Designing an antibody Fv against NtrC

The target is the response regulatory domain of the DNA-binding transcriptional regulator NtrC from Bradyrhizobium sp.

Target sequence: SILVADDDTAIRTVLNQALSRAGYEVRLTGNAATLWRWVSQGEGDLVITDVVMPDENAFDLLPRIKKMRPNLPVIVMSAQNTFMTAIRPSERGAYEYLPKPFDLKELITIVGRAL

Starting heavy (HC) and light (LC) chains, each numbered sequentially: VH: EVQLQESGPSLVKPSQTLSLTCSVTGDSITSNFWSWIRKFPGNKLEYMGYISFDGVIYYHPSLKSRISITRDTSKNQYYLQLNSVTTEDTATYYCARIPLDYWGQGTSVTVSS VL: DIVLTQSPATLSVTPGDSVSLSCRASQSVNRYLHWYQQKSHESPRLLIKYATKLESGIPSRFSGSGSGTDFTLSINSVETEDFGMYFCQQDFPDPLTFGGGTKLEIK

Predicted structure:
């Protein structure tokens, strides 16, 4: 199953449709607290999260995820490419950074590789 | 055995703050997720929010402006505060461990002048 | 919020009857649907988790089925101790929501 966190309803809808069409079970939330709860309870085989959420950003959440579940791949979506190019995904425990807007075909490819 | 016990006043006046305590035995509140749920007259259940083992808080969006959930790990207790209550907040309040496998006995709270 | 609609509101039966209680979700909750029993003056008791998994200590006459939006709790040969309220609850996204309940009462 895939855990998706993004406070943008349109993005959640698009991801739900694309990932479900590709055959994945998807669980979606608009906030970091719910994502953290799912991860802490052992849910999910992959995380896709936005950097900016109303309660917490992914850069604060990612170290906690990796400490608890070091083998859980996390894909981080970001609109700010300049900041992201200074930090490699593996240095913060992320499997991949994905700039917004992103290609859904590319996302599905990355998801398949991460799983 | 995990046990949860609610405590607090049974009567609160409108516009005041409702304050409840959940005392937990048989488990540490620094593990798992700890929630508040209420049951209105007419048997409608409403999930209010939780506090996690590491202090992360979630509130139901409809209550976000009035609710506070806190804890004291040294007492193994967590707390509910609901501000500016009205008669519509009259309910039985439960504390419960997520995934809602252990519940307290419930405490009846009436909001009345 | 996901709305869970339970039907019927009240079900009157004789001990020994077999019954089915319905829970319908306003949008898919996949398998993340749970069933609880609450008797008068008691706290809720978890019966079925993840739509179909019987909780430890719950009699085998209880079973759950369904996925997505339509779920059923079945009680095979109702016993006198089974009368009370039954609630479904979803945990697919926050906030967690409950159905309005079905009252199972003696005829």
């Amino acid at each position: 199953s895939i855990l998706v966190a993004d406070d943008d309803t349109a993005i959640r809808t698009v991801l739900n449709q694309a990932l479900s069409r590709a055959g994945y079970e998807v669980r979606l939330t608009g906030n970091a607290a719910t994502l953290w709860r799912w991860v802490s309870q052992g849910e999910g085989d992959l995380v896709i999260t936005d950097v900016v959420m109303p309660d917490e950003n992914a850069f604060d959440l990612l170290p906690r995820i990796k400490k608890m579940r070091p083998n859980l791949p996390v894909i981080v979506m970001s609109a700010q490419n300049t900041f992201m190019t200074a930090i490699r995904p593996s240095e913060r425990g992320a499997y991949e950074y994905l700039p917004k807007p992103f290609d859904l075909k590319e996302l599905i490819t990355i998801v398949g590789r991460a799983l | 055995e995990v046990q949860l016990q609610e405590s607090g006043p049974s009567l609160v006046k409108p516009s005041q703050t409702l304050s409840l305590t959940c005392s937990v035995t048989g488990d540490s509140i620094t593990s798992n997720f700890w929630s508040w749920i209420r049951k209105f007259p007419g048997n409608k259940l409403e999930y209010m929010g939780y506090i996690s083992f590491d202090g992360v808080i979630y509130y139901h969006p409809s209550l976000k402006s009035r609710i506070s959930i806190t804890r004291d790990t040294s007492k193994n207790q967590y707390y509910l505060q609901l501000n500016s209550v009205t008669t519509e907040d009259t309910a039985t309040y439960y504390c419960a461990r997520i995934p809602l496998d252990y519940w307290g006995q419930g405490t009846s709270v009436t909001v009345s002048s | 919020d996901i709305v869970l609609t339970q039907s019927p509101a009240t079900l009157s039966v004789t001990p020994g009857d077999s019954v089915s209680l319905s829970c319908r979700a306003s949008q898919s909750v996949n398998r993340y649907l749970h069933w609880y029993q609450q008797k008068s003056h008691e706290s809720p008791r978890l019966l079925i988790k993840y739509a179909t998994k019987l909780e430890s200590g719950i009699p085998s006459r209880f079973s759950g089925s369904g996925s997505g939006t339509d779920f059923t709790l079945s009680i095979n040969s109702v016993e006198t101790e089974d009368f009370g309220m039954y609630f479904c609850q979803q945990d697919f996204p926050d906030p967690l929501t409950f159905g309005g309940g079905t009252k199972l009462e003696i005829k």

All structures and outcomes here are computer predictions, and none has been confirmed by experiment.

Trial 1. Problem: What does swapping HC Phe33 to Leu, in CDR-H1, do to the starting design? Solution: It is predicted to impair binding greatly. The phenylalanine rests against Arg37 and Ser40 on a target helix, and the leucine variant has no reliable pose. A flat ring may suit the arginine better than a smaller, branched side chain does. The starting design remains the incumbent.

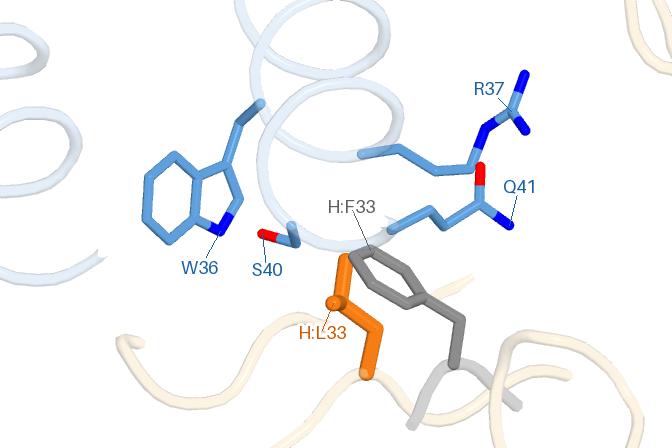
HC Phe33 to Leu beside target Trp36, Arg37, Ser40 and Gln41, with the old side chain gray, the new one orange and target residues blue. Dashes in these pictures mark polar contacts in a single prediction; a bond that most other predictions lack is treated as absent in the text.

Trial 2. Problem: How does LC Tyr32 to Ile, in CDR-L1, fare? Solution: The swap is predicted to impair binding and is dropped. Tyrosine hydrogen-bonds to target Glu25 and lies against target Arg27. The variant cannot be placed with confidence, plausibly because isoleucine has neither the hydroxyl nor the ring for those jobs.

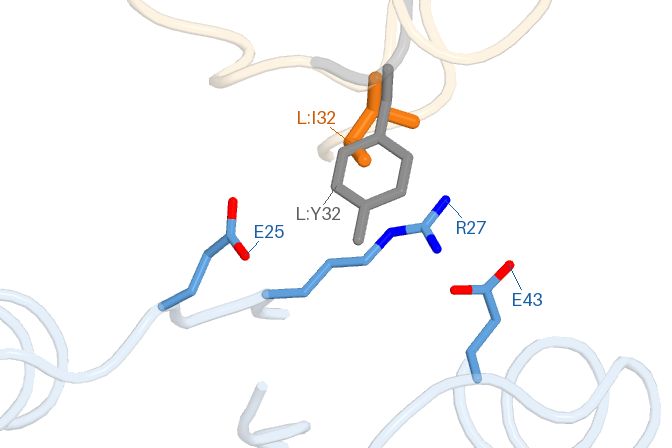
LC Tyr32 to Ile, with target Glu25, Arg27 and Glu43.

Trial 3. Problem: What follows from LC Asp91 to Tyr, in CDR-L3? Solution: Binding is predicted to be greatly impaired, so the incumbent stays. The aspartate forms salt bridges with target Arg27 and Arg37, plus a backbone hydrogen bond to Arg27. Tyrosine yields no dependable pose. A bulky, neutral ring may be a poor substitute for a short acid between two arginines.

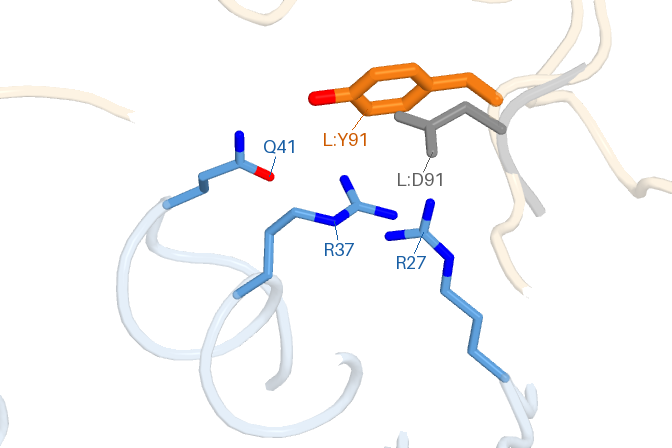
LC Asp91 to Tyr, overlaid on the incumbent's pose, with target Arg27, Arg37 and Gln41.

Trial 4. Problem: What about HC Phe33 to Ile? Solution: This swap is predicted to impair binding greatly and is discarded. The ring that covers target Arg37 and Ser40 is gone, and the pose is again uncertain. With both leucine and isoleucine falling short, the position seems to need aromatic shape or size as well as hydrophobicity.

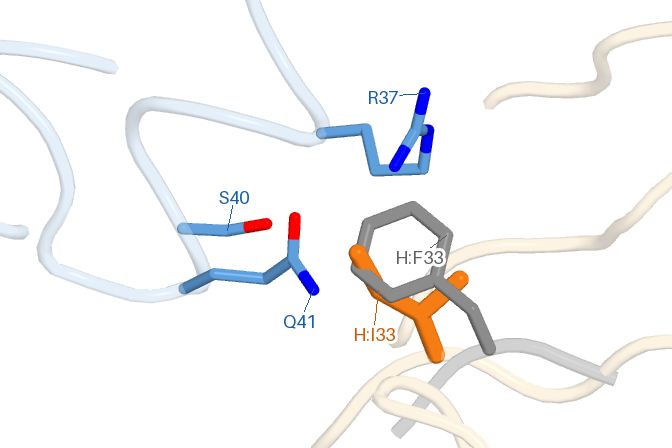
HC Phe33 to Ile, with target Arg37, Ser40 and Gln41.

Trial 5. Problem: What is the effect of LC Phe92 to Trp, in CDR-L3? Solution: It is predicted to improve binding, and the variant becomes the incumbent. Phenylalanine packs against target Arg27 and makes a backbone hydrogen bond to it. Tryptophan packs against both Val26 and Arg27, though that bond is not seen in this model. The larger ring probably helps by covering more of the target strand.

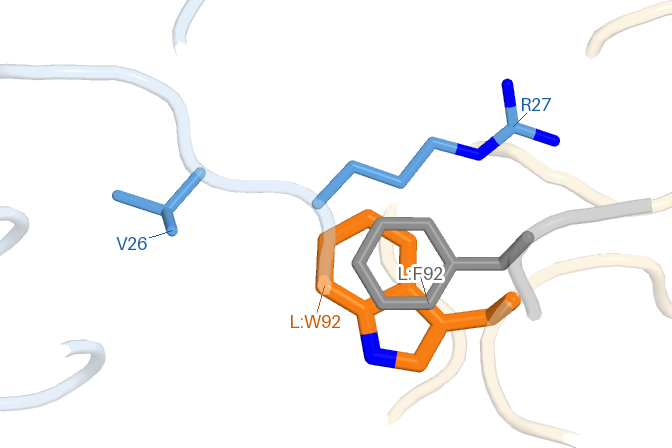
LC Phe92 to Trp, with target Val26 and Arg27.

Trial 6. Problem: How does the incumbent respond to LC Asp91 to Gly? Solution: A large impairment of binding is predicted, and the swap is rejected. Glycine cannot form the salt bridges to target Arg27 and Arg37, and no trustworthy pose emerges. Since it fares poorly just as tyrosine does, crowding cannot explain both results. The aspartate's charge, or its support of the loop's shape, may matter.

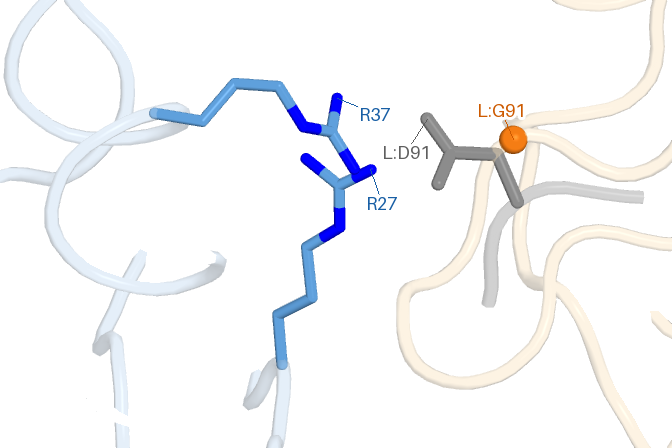
LC Asp91 to Gly, overlaid on the incumbent's pose, with target Arg27 and Arg37.

Trial 7. Problem: What happens with HC Val56 to Asn, in CDR-H2? Solution: The model predicts impaired binding, so valine stays. It sits against target Ala33 and Trp36, whereas asparagine keeps only Trp36. HC Tyr58 picks up a contact with Ala33, apparently without compensating. This nonpolar patch likely prefers a hydrocarbon side chain to an amide.

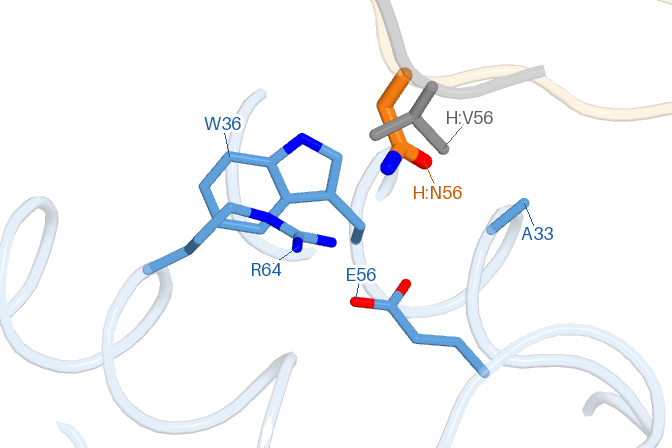
HC Val56 to Asn, with target Ala33, Trp36, Glu56 and Arg64.

Trial 8. Problem: Where does LC Pro93 to Gly, in CDR-L3, lead? Solution: Binding is predicted to improve, giving a new incumbent. Proline only grazes target Leu28 and glycine makes no consistent contact, but the surroundings change. HC Tyr50 gains a hydrogen bond to target Arg37, HC Tyr58 meets target Ala33, and LC Asp94 meets target Thr29. LC Arg31 loses its salt bridge to target Glu25, and LC Asp91 loses both of its own, so those bridges appear dispensable in this variant. A more flexible loop may let the Fv settle differently.

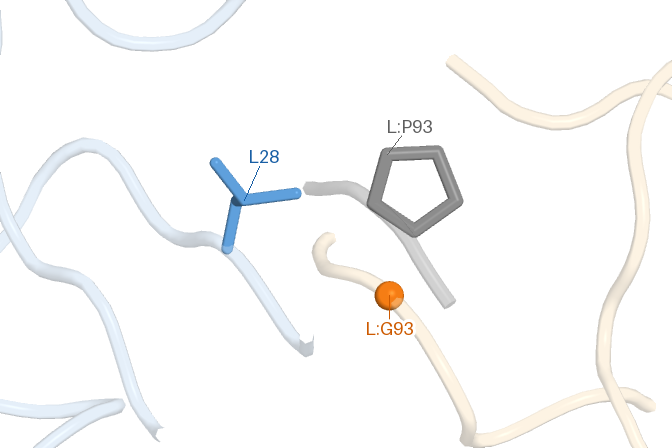
LC Pro93 to Gly, with target Leu28.

Trial 9. Problem: What do HC Tyr58 to Asn and LC Trp92 to Glu do together? Solution: The pair is predicted to impair binding greatly, and neither is kept. In the incumbent, the tyrosine lies on target Asn31 and Ala33, while the tryptophan spans target Glu25, Val26 and Arg27, with a backbone hydrogen bond to Arg27. The variant has no convincing pose. Losing two rings and bringing an acid near target Glu25 could both hurt, but the effects cannot be separated.

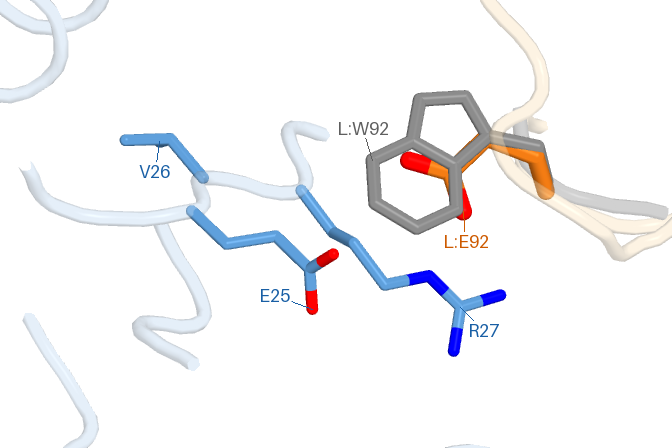
LC Trp92 to Glu, overlaid on the incumbent's pose, with target Glu25, Val26 and Arg27.

Trial 10. Problem: What comes of combining HC Tyr50 to Phe, in CDR-H2, with LC Leu96 to Ile, in CDR-L3? Solution: Together they are predicted to improve binding, and both enter the incumbent. The tyrosine packs on target Arg37 and hydrogen-bonds to it and to the backbone of target Ala33. Phenylalanine gives up those bonds and packs against both residues. LC position 96 just brushes Arg37 before and after. HC Ile98 gains contact with Arg37, and LC Asp94 with target Trp38. Closer packing may outweigh the lost bonds, though neither swap can take the credit alone.

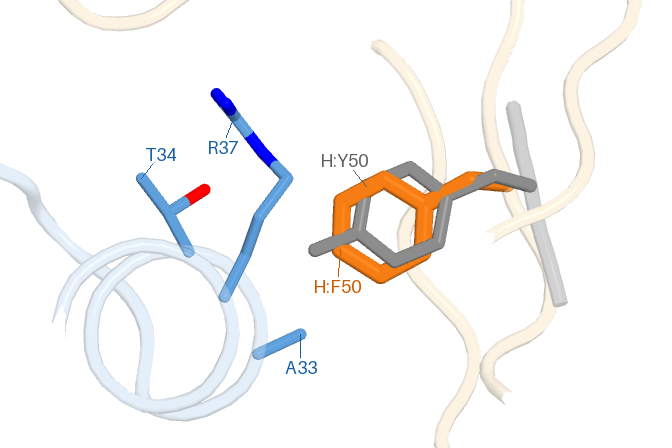
HC Tyr50 to Phe, with target Ala33, Thr34 and Arg37.

Trial 11. Problem: How does HC Phe53 to Leu, in CDR-H2, compare with the incumbent? Solution: It is predicted to impair binding and is set aside. Phenylalanine packs against target Trp36, while leucine only skims Trp36 and Ser40. LC Ile96 now packs on target Arg37, but that seems too little to replace the contact between two aromatic rings.

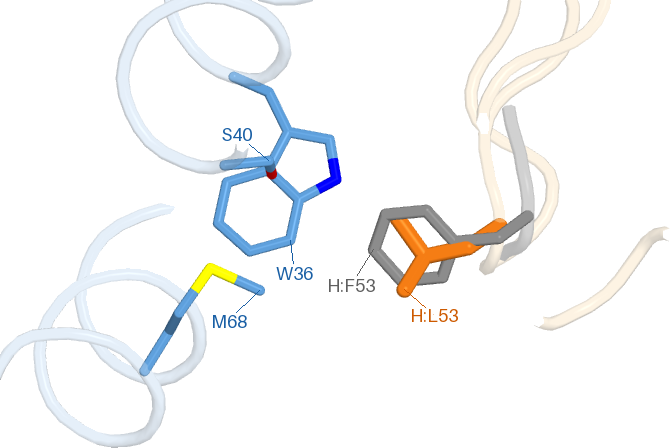
HC Phe53 to Leu, with target Trp36, Ser40 and Met68.

Trial 12. Problem: What results from HC Tyr58 to Trp, in CDR-H2? Solution: Predicted binding is about unchanged, and tyrosine stays. Tryptophan keeps the contact with target Ala33 and trades packing on target Asn31 for a hydrogen bond to target Thr34. The exchange appears roughly even, suggesting room for either ring.

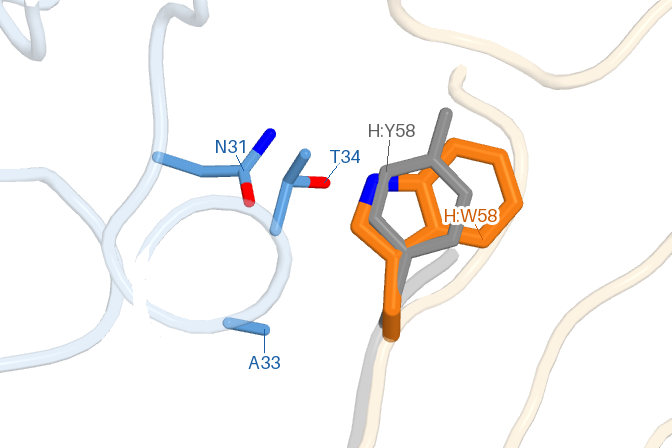
HC Tyr58 to Trp, with target Asn31, Ala33 and Thr34.

Trial 13. Problem: How do LC Asn30 to Glu and LC Tyr32 to Arg act together in CDR-L1? Solution: They are predicted to impair binding greatly, and the incumbent stands. The asparagine hydrogen-bonds to target Glu25, and the tyrosine by now bonds to and rests on target Glu43. The variant's placement is unresolved. The new glutamate may repel Glu25, and the new arginine may sit badly near target Arg27, but either swap could be responsible.

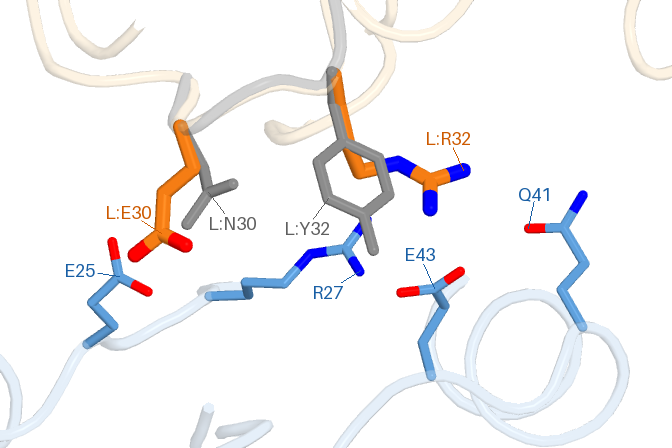
LC Asn30 to Glu and LC Tyr32 to Arg, overlaid on the incumbent's pose, with target Glu25, Arg27, Gln41 and Glu43.

Trial 14. Problem: What does HC Phe50 to Trp do? Solution: Impaired binding is predicted, so phenylalanine is retained. Both rings pack against target Ala33 and Arg37, but with tryptophan HC Ile98 loses its contact with Arg37. The larger ring may disturb the fit around that arginine.

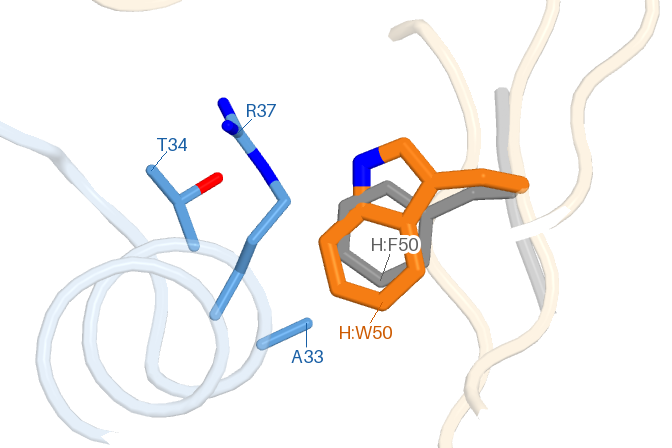
HC Phe50 to Trp, with target Ala33, Thr34 and Arg37.

Trial 15. Problem: What is the outcome of HC Phe53 to Met with LC Gly93 to Leu? Solution: The combination is predicted to impair binding and is not adopted. Methionine packs against target Met68 instead of Trp36. Leucine lies on target Leu28, where glycine only brushed target Trp38. LC Arg31 regains its salt bridge to target Glu25 and LC Tyr50 hydrogen-bonds to target Glu43, but LC Asp94 loses its packing on target Thr29 and Trp38. Losing the ring would fit trial 11, and restricting the loop would fit trial 8, though neither is isolated here.

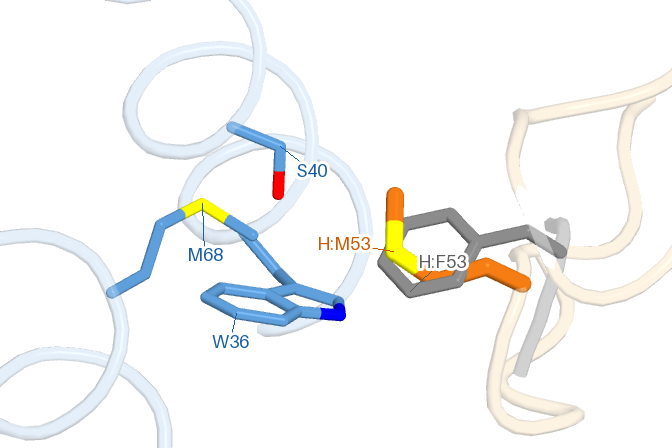
HC Phe53 to Met, with target Trp36, Ser40 and Met68.

The best design is the incumbent from trial 10, carrying HC Tyr50 to Phe, LC Phe92 to Trp, LC Pro93 to Gly and LC Leu96 to Ile. Together these swaps are predicted to improve binding greatly over the start, with a confidently modelled interface.

Final sequences: VH: EVQLQESGPSLVKPSQTLSLTCSVTGDSITSNFWSWIRKFPGNKLEYMGFISFDGVIYYHPSLKSRISITRDTSKNQYYLQLNSVTTEDTATYYCARIPLDYWGQGTSVTVSS VL: DIVLTQSPATLSVTPGDSVSLSCRASQSVNRYLHWYQQKSHESPRLLIKYATKLESGIPSRFSGSGSGTDFTLSINSVETEDFGMYFCQQDWGDPITFGGGTKLEIK

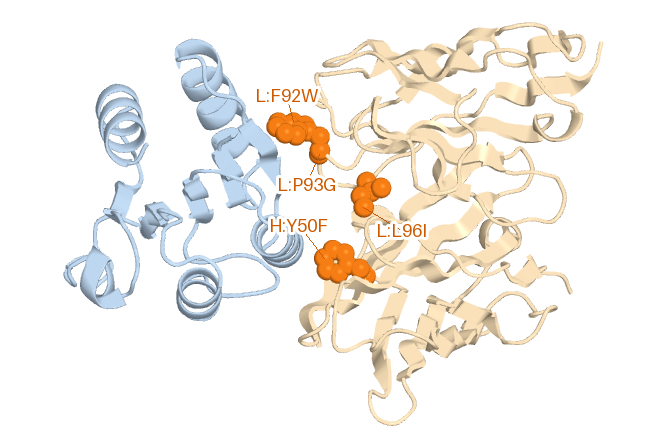
The final complex, with the target pale blue, the binder pale orange and side chains that differ from the start as orange spheres.

Along the target helix bearing Ala33, Trp36, Arg37 and Ser40, the predictions favor phenylalanines at HC 33, 50 and 53 and nonpolar valine at HC 56, with either tyrosine or tryptophan at HC 58. HC Ile98 also packs on target Arg37, and HC Asp54 bonds to target Trp36 and pairs with target Arg64, though neither was varied.

Around target Glu25, Arg27 and Glu43, the predictions favor tryptophan at LC 92, aspartate at LC 91 and neutral hydrogen-bonding side chains at LC Asn30 and Tyr32. They also favor flexible glycine at LC 93, next to LC Asp94, which bonds to target Thr29, Asn31 and Thr34.

The predictions argue against aliphatic replacements for the rings at HC 33, HC 53 and LC 32, tryptophan at HC 50, an amide at HC 56, and tyrosine or glycine at LC 91. Both paired swaps that introduce charges also fare poorly. Overall, they favor well-fitted rings and a flexible CDR-L3, even at the cost of some salt bridges and hydrogen bonds.